# Redesigning a nanobody against a putative nickel-responsive regulator

The target, a putative nickel-responsive regulator from the TACK group (possibly a single domain of it), had this sequence: MPGVIRFGVSLPSDVAREFDEVISKVGYKNRSKAILDAVKSFLADLKWTMGGSERVVGSLSFLYDHGVKGLEDYLTDIEHGFRSIITAVLHIHVTDRICHKIIAVEGPAEEIKKLALKIASKKGVEQLKVNVATI

The starting nanobody had this sequence: QVQLQESGGGLVQPGGSLRLSCAASGRIDPGDDMSWFRQAPGKEREFVATAGISPDNTFYADSVQGRFTVSRDNAKNTVYLQMNSLKPEDTAVYYCAIVSTIGGIVKVPYWGQGTQVTVSS

All structures and binding effects described here were computed, not measured. Residues are numbered sequentially along each chain, without an antibody numbering scheme.

The site included a helical stretch of the target bearing Trp48, Thr49 and Met50, a helix running through Lys113, Leu117 and Ser121, and a loop-to-strand segment from Leu128 to Val130. The nanobody's CDR3 hydrogen-bonded to the backbone of that segment, while CDR2 and framework side chains rested against the helices. In CDR1, Asp33 formed a salt bridge with target Lys113.

## F59L

The F59L variant was predicted to bind the target far better than the starting design. In CDR2, Phe59 had lain against target Lys113, Lys114 and Leu117; leucine kept the lysines and exchanged Leu117 for Glu110. The binder's Tyr60 gained a backbone hydrogen bond to Lys114, and its Trp111 reached Ser121. The smaller side chain may have let the nanobody settle closer to this helix. This variant became the running best.

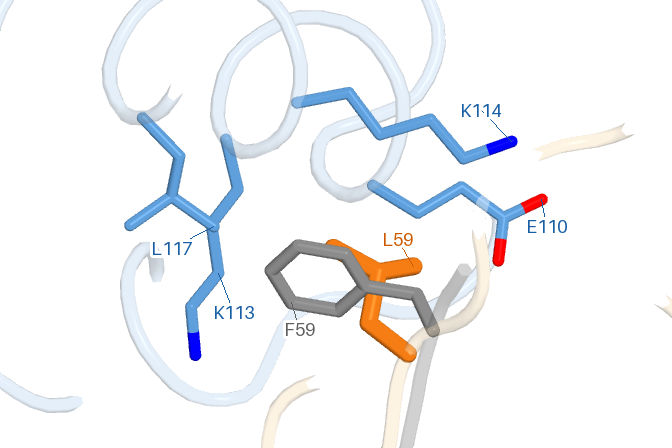
F59L beside target Glu110, Lys113, Lys114 and Leu117, with the old side chain gray, the new one orange and target residues blue. Here and below, any dashes link polar atoms that lie close in one sampled model; the discussion ignores those that don't recur across predictions.

## D33Q, I105E and V106I

D33Q, I105E and V106I were evaluated together, and the predicted effect on binding was unfavorable. Gln33 replaced the salt bridge to target Lys113 with hydrogen bonds to Lys113 and the Thr49 backbone. In CDR3, Glu105 met Gln127 and Lys129, and Ile106 added Val130 to its contacts, but Gly103 lost its hydrogen bond to Lys129. The missing charge pair was a plausible cost, although no mutation could be blamed individually. None was kept.

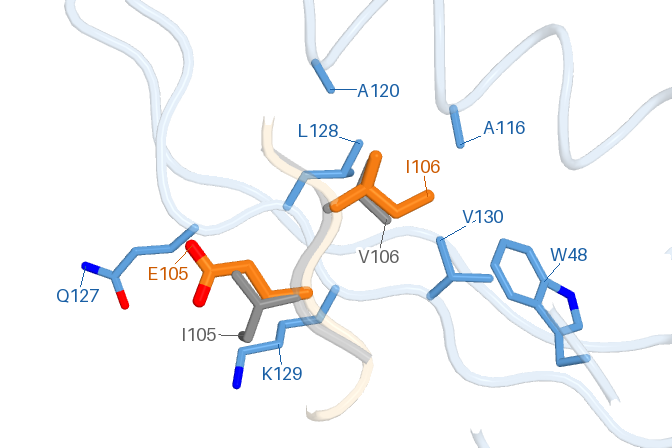
V106I and I105E near target Trp48, Ala120 and Gln127 through Val130.

## I102R

Next to the running best, the I102R variant was predicted to bind equally well. Neither side chain at this CDR3 position made steady contact with the target, which probably explained the indifference to charge. The running best was unchanged.

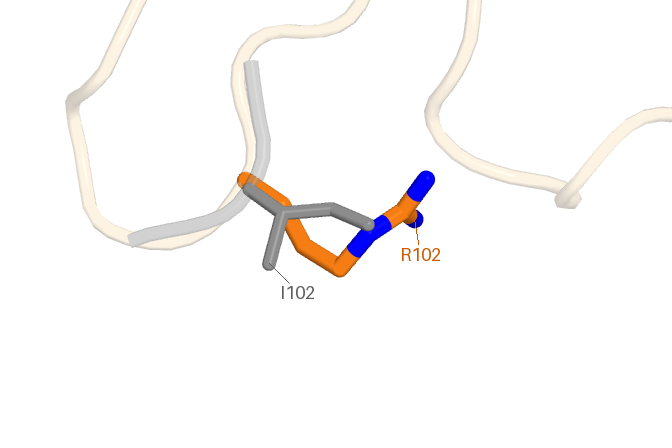
I102R, with no target residue close enough to be drawn.

## G31R, T101S and I102R

The variant combining G31R, T101S and I102R was expected to bind more avidly than the running best. Gly31 in CDR1 had made no lasting contact, whereas arginine lay along target Phe42, Asp45 and Leu46 and formed a salt bridge with Asp45. Position 101 shifted from Thr49 to Trp48, and Arg102 only grazed Asp45. The binder's Asp32, Asp33 and Ile53 also gained hydrogen bonds to Thr49.

Because I102R alone had been neutral, the other mutations were likelier contributors, but their shares could not be separated. All three were carried forward.

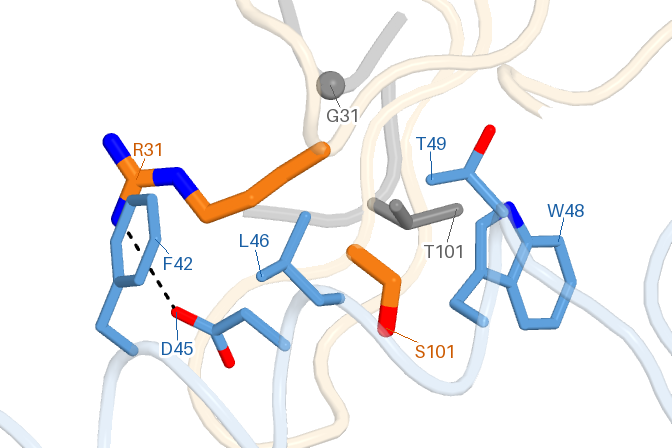
G31R and T101S near target Phe42, Asp45, Leu46, Trp48 and Thr49.

## G103V

For G103V, the prediction was a large loss in affinity. Valine retained the backbone hydrogen bonds to target Asp45 and Lys129, although the binder's Asn57 lost its bond to the Met50 backbone. These contacts hardly explained so large a loss; a branched side chain may have strained a CDR3 conformation suited to glycine. Gly103 stayed.

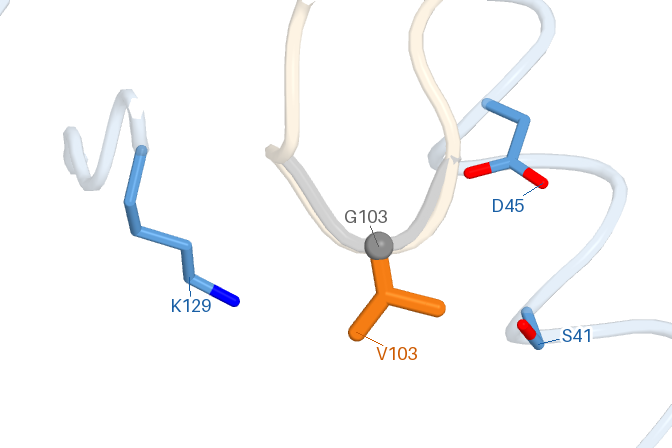
G103V beside target Ser41, Asp45 and Lys129.

## I105Y

The I105Y variant showed improved binding in the model. Isoleucine had touched target Lys129, and tyrosine extended the contact to Gln127, though the binder's Val106 lost touch with Ala120. A flat ring with a polar tip may have suited these long, polar side chains. The mutation joined the running best.

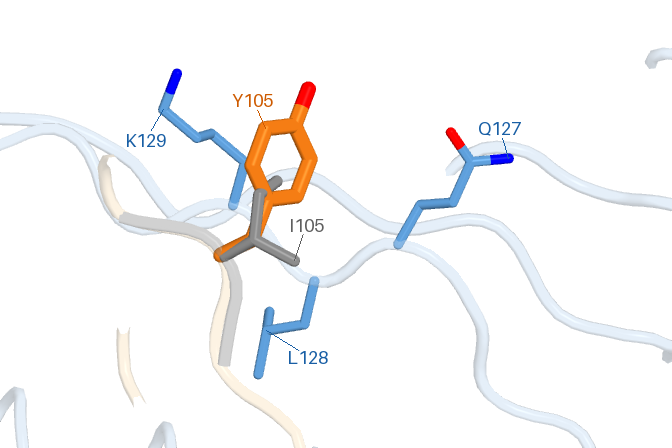
I105Y beside target Gln127, Leu128 and Lys129.

## D33V

The D33V variant was predicted to bind worse. Aspartate had paired with target Lys113 and hydrogen-bonded to Thr49, whereas valine merely rested against Thr49. The binder's Asp32 and Ile53 also lost hydrogen bonds to Thr49. New framework contacts with target Tyr74 and Lys118 apparently could not replace this polar network, and Asp33 was retained.

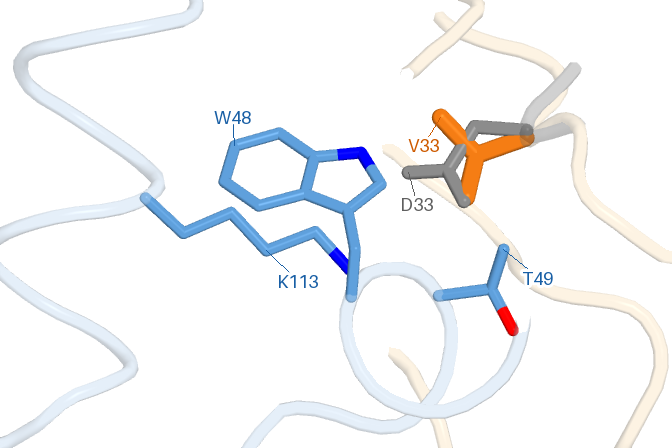
D33V near target Trp48, Thr49 and Lys113.

## G104L

G104L was evaluated next, and the computed effect on binding was strongly unfavorable. Leucine preserved the main-chain hydrogen bond with target Val130 and added contact with Asn131, while the binder's Asn57 lost its bond to Met50. The contacts gave no clear explanation, but a side chain may have been awkward where CDR3 met the target strand. The mutation was discarded.

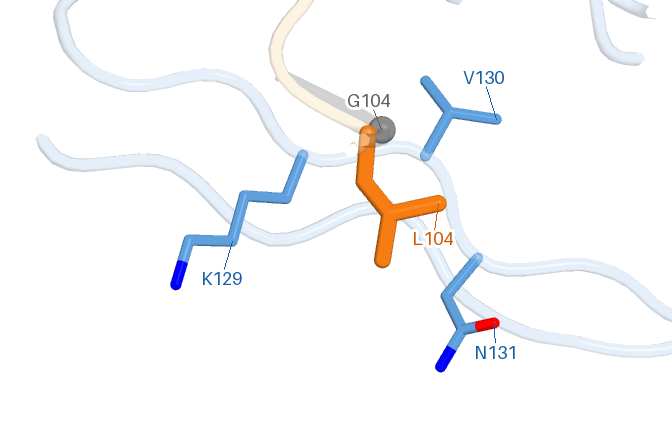
G104L beside target Lys129, Val130 and Asn131.

## I53Q, G103Y and Y105W

Compared with the running best, the variant carrying I53Q, G103Y and Y105W was predicted to bind worse. Gln53 in CDR2 gave up isoleucine's packing and backbone bonds with target Thr49. Tyr103 leaned against Phe42 and Asp45 but lost the bond to Lys129, and Trp105 added contact with Leu128. The binder's Arg31 lost its salt bridge to Asp45, perhaps through crowding by Tyr103. The effects could not be disentangled, and none of the mutations was kept.

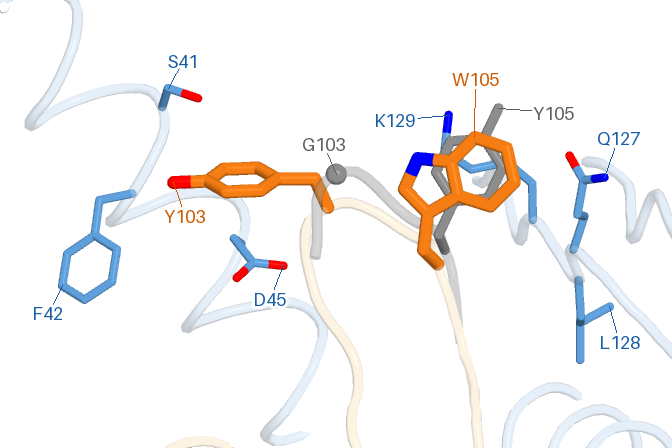
G103Y and Y105W near target Phe42, Asp45 and Gln127 through Lys129.

## G104M

The G104M variant was expected to bind far less avidly than the running best. Methionine kept the backbone bond with target Val130 and touched Lys129 through Asn131, but the binder's Asp32, Asp33 and Ile53 lost hydrogen bonds to Thr49. Together with G104L, this suggested that bulk here disturbed the fit elsewhere. Gly104 remained.

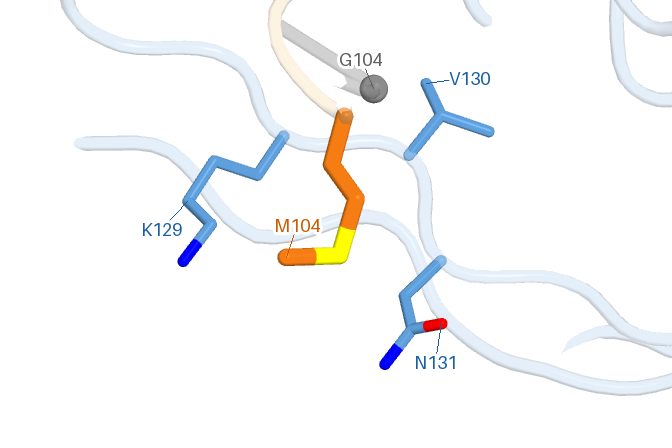
G104M beside target Lys129, Val130 and Asn131.

## N57W

For N57W, the model indicated no real difference in affinity. Asn57 in CDR2 had hydrogen-bonded to the backbone of target Thr49 and Met50; tryptophan lay against both instead. The binder's Asp32, Asp33 and Ile53 lost bonds to Thr49, while Arg31 gained one. Broader packing may have offset the lost polar contacts. Asn57 was retained.

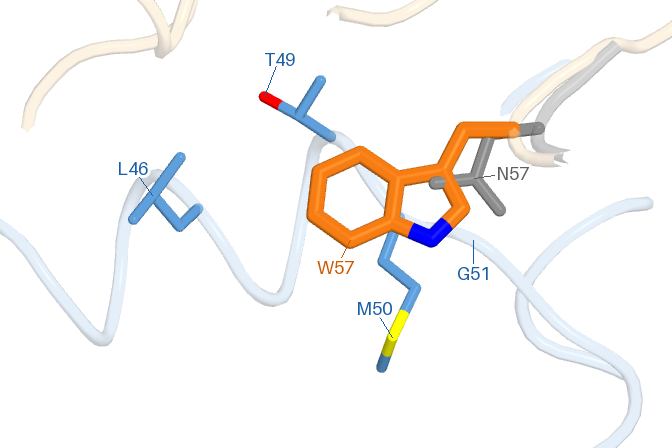
N57W near target Leu46, Thr49, Met50 and Gly51.

## P30V, S101I and V106D

The variant with P30V, S101I and V106D showed greatly reduced predicted binding, and its pose shifted. Val30 touched target Phe42, and Ile101 reached beyond Trp48 to Ala116, Leu117, Leu128 and Val130. Asp106 lost valine's contacts with Trp48, Leu128 and Val130, including the backbone bond to Leu128. A charge was probably ill suited to this hydrophobic patch, although the bulkier Ile101 could also have displaced the loop. All three were dropped.

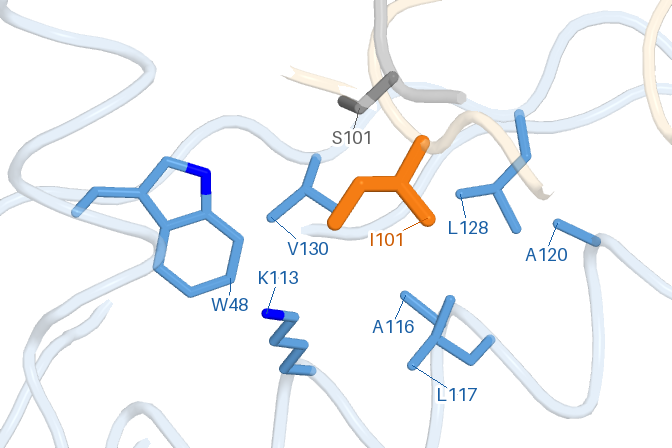
S101I, with the old binder laid onto the new pose, near target Trp48, Ala116, Leu117, Leu128 and Val130.

## V99E

The V99E variant was predicted to bind far worse. Val99 in CDR3 had nestled against target Trp48 and Leu117. The variant could not be placed reliably, so its contacts were unknown, but burying a carboxylate between these nonpolar residues would probably be costly. Val99 stayed.

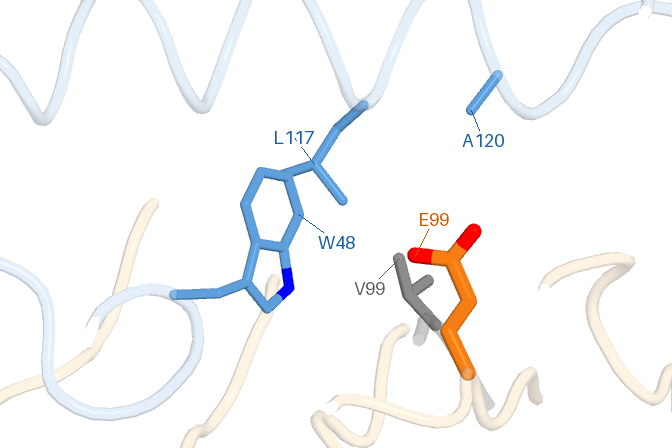
V99E, laid onto the earlier design's pose, near target Trp48, Leu117 and Ala120.

## D33I

When D33I was evaluated, the predicted effect on binding was unfavorable. Like valine, isoleucine touched target Thr49 but gave up the hydrogen bond to it and the salt bridge to Lys113. The binder's Asp32 and Ile53 again lost their bonds to Thr49. Extra hydrophobic bulk seemed no substitute for the carboxylate, and Asp33 was kept.

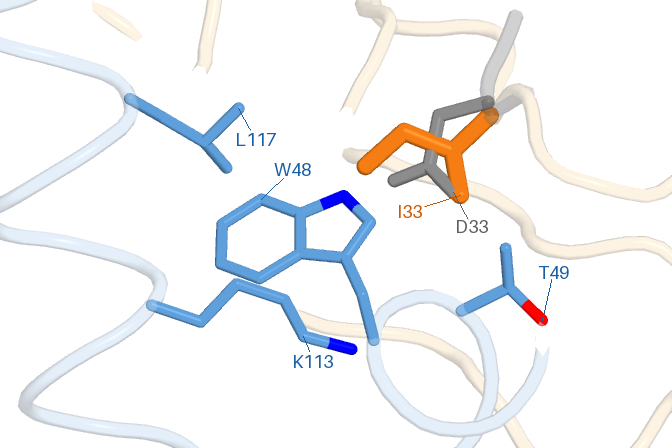
D33I near target Trp48, Thr49, Lys113 and Leu117.

## R31L

Next to the running best, the R31L variant was predicted to bind far worse. Leucine still touched target Phe42, Asp45 and Leu46, but the salt bridge to Asp45 vanished, as did hydrogen bonds from the binder's Asp32, Asp33 and Ile53 to Thr49. Arginine's charge therefore appeared to anchor CDR1 in a way that packing alone could not. Arg31 was retained.

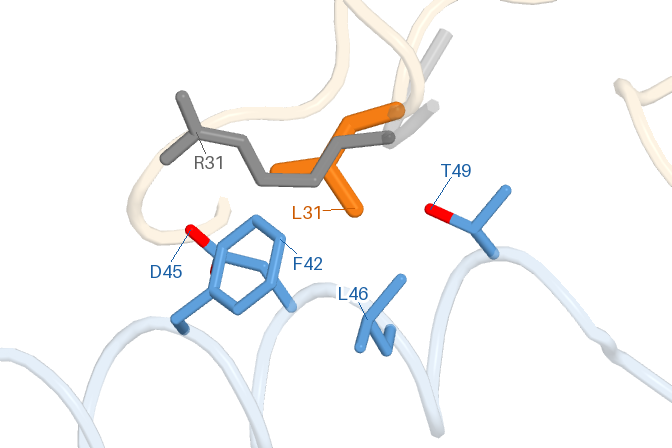
R31L near target Phe42, Asp45, Leu46 and Thr49.

## The final design

The best design carried G31R, F59L, T101S, I102R and I105Y. Its interface was modelled with confidence, and it was predicted to bind far better than the starting nanobody.

Its sequence was: QVQLQESGGGLVQPGGSLRLSCAASGRIDPRDDMSWFRQAPGKEREFVATAGISPDNTLYADSVQGRFTVSRDNAKNTVYLQMNSLKPEDTAVYYCAIVSSRGGYVKVPYWGQGTQVTVSS

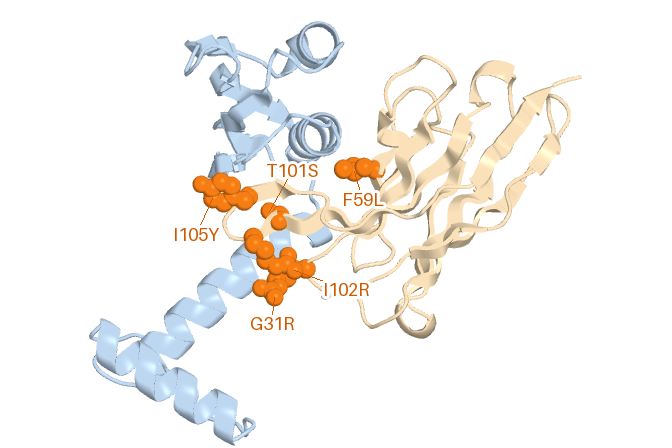
The final complex, with the target pale blue, the binder pale orange and side chains differing from the start shown as orange spheres.

## What this target wants from a binder

The predictions favored complementary charges in CDR1: Arg31 opposite target Asp45 and Asp33 opposite Lys113, with hydrogen bonds to Thr49 between them. Hydrophobic replacements at either position fared worse.

Against the nonpolar surface of target Trp48, Leu117, Leu128 and Val130, they favored keeping the binder's Val99 and Val106 and avoiding acidic residues, although the evidence at 106 came from combined mutations. Leucine was preferred to phenylalanine at 59, and tyrosine to isoleucine at 105, while positions 57 and 102 tolerated the substitutions tried.

Finally, they favored glycine at 103 and 104, where CDR3 hydrogen-bonded to the target strand. Larger side chains there were predicted to weaken binding even when they added contacts.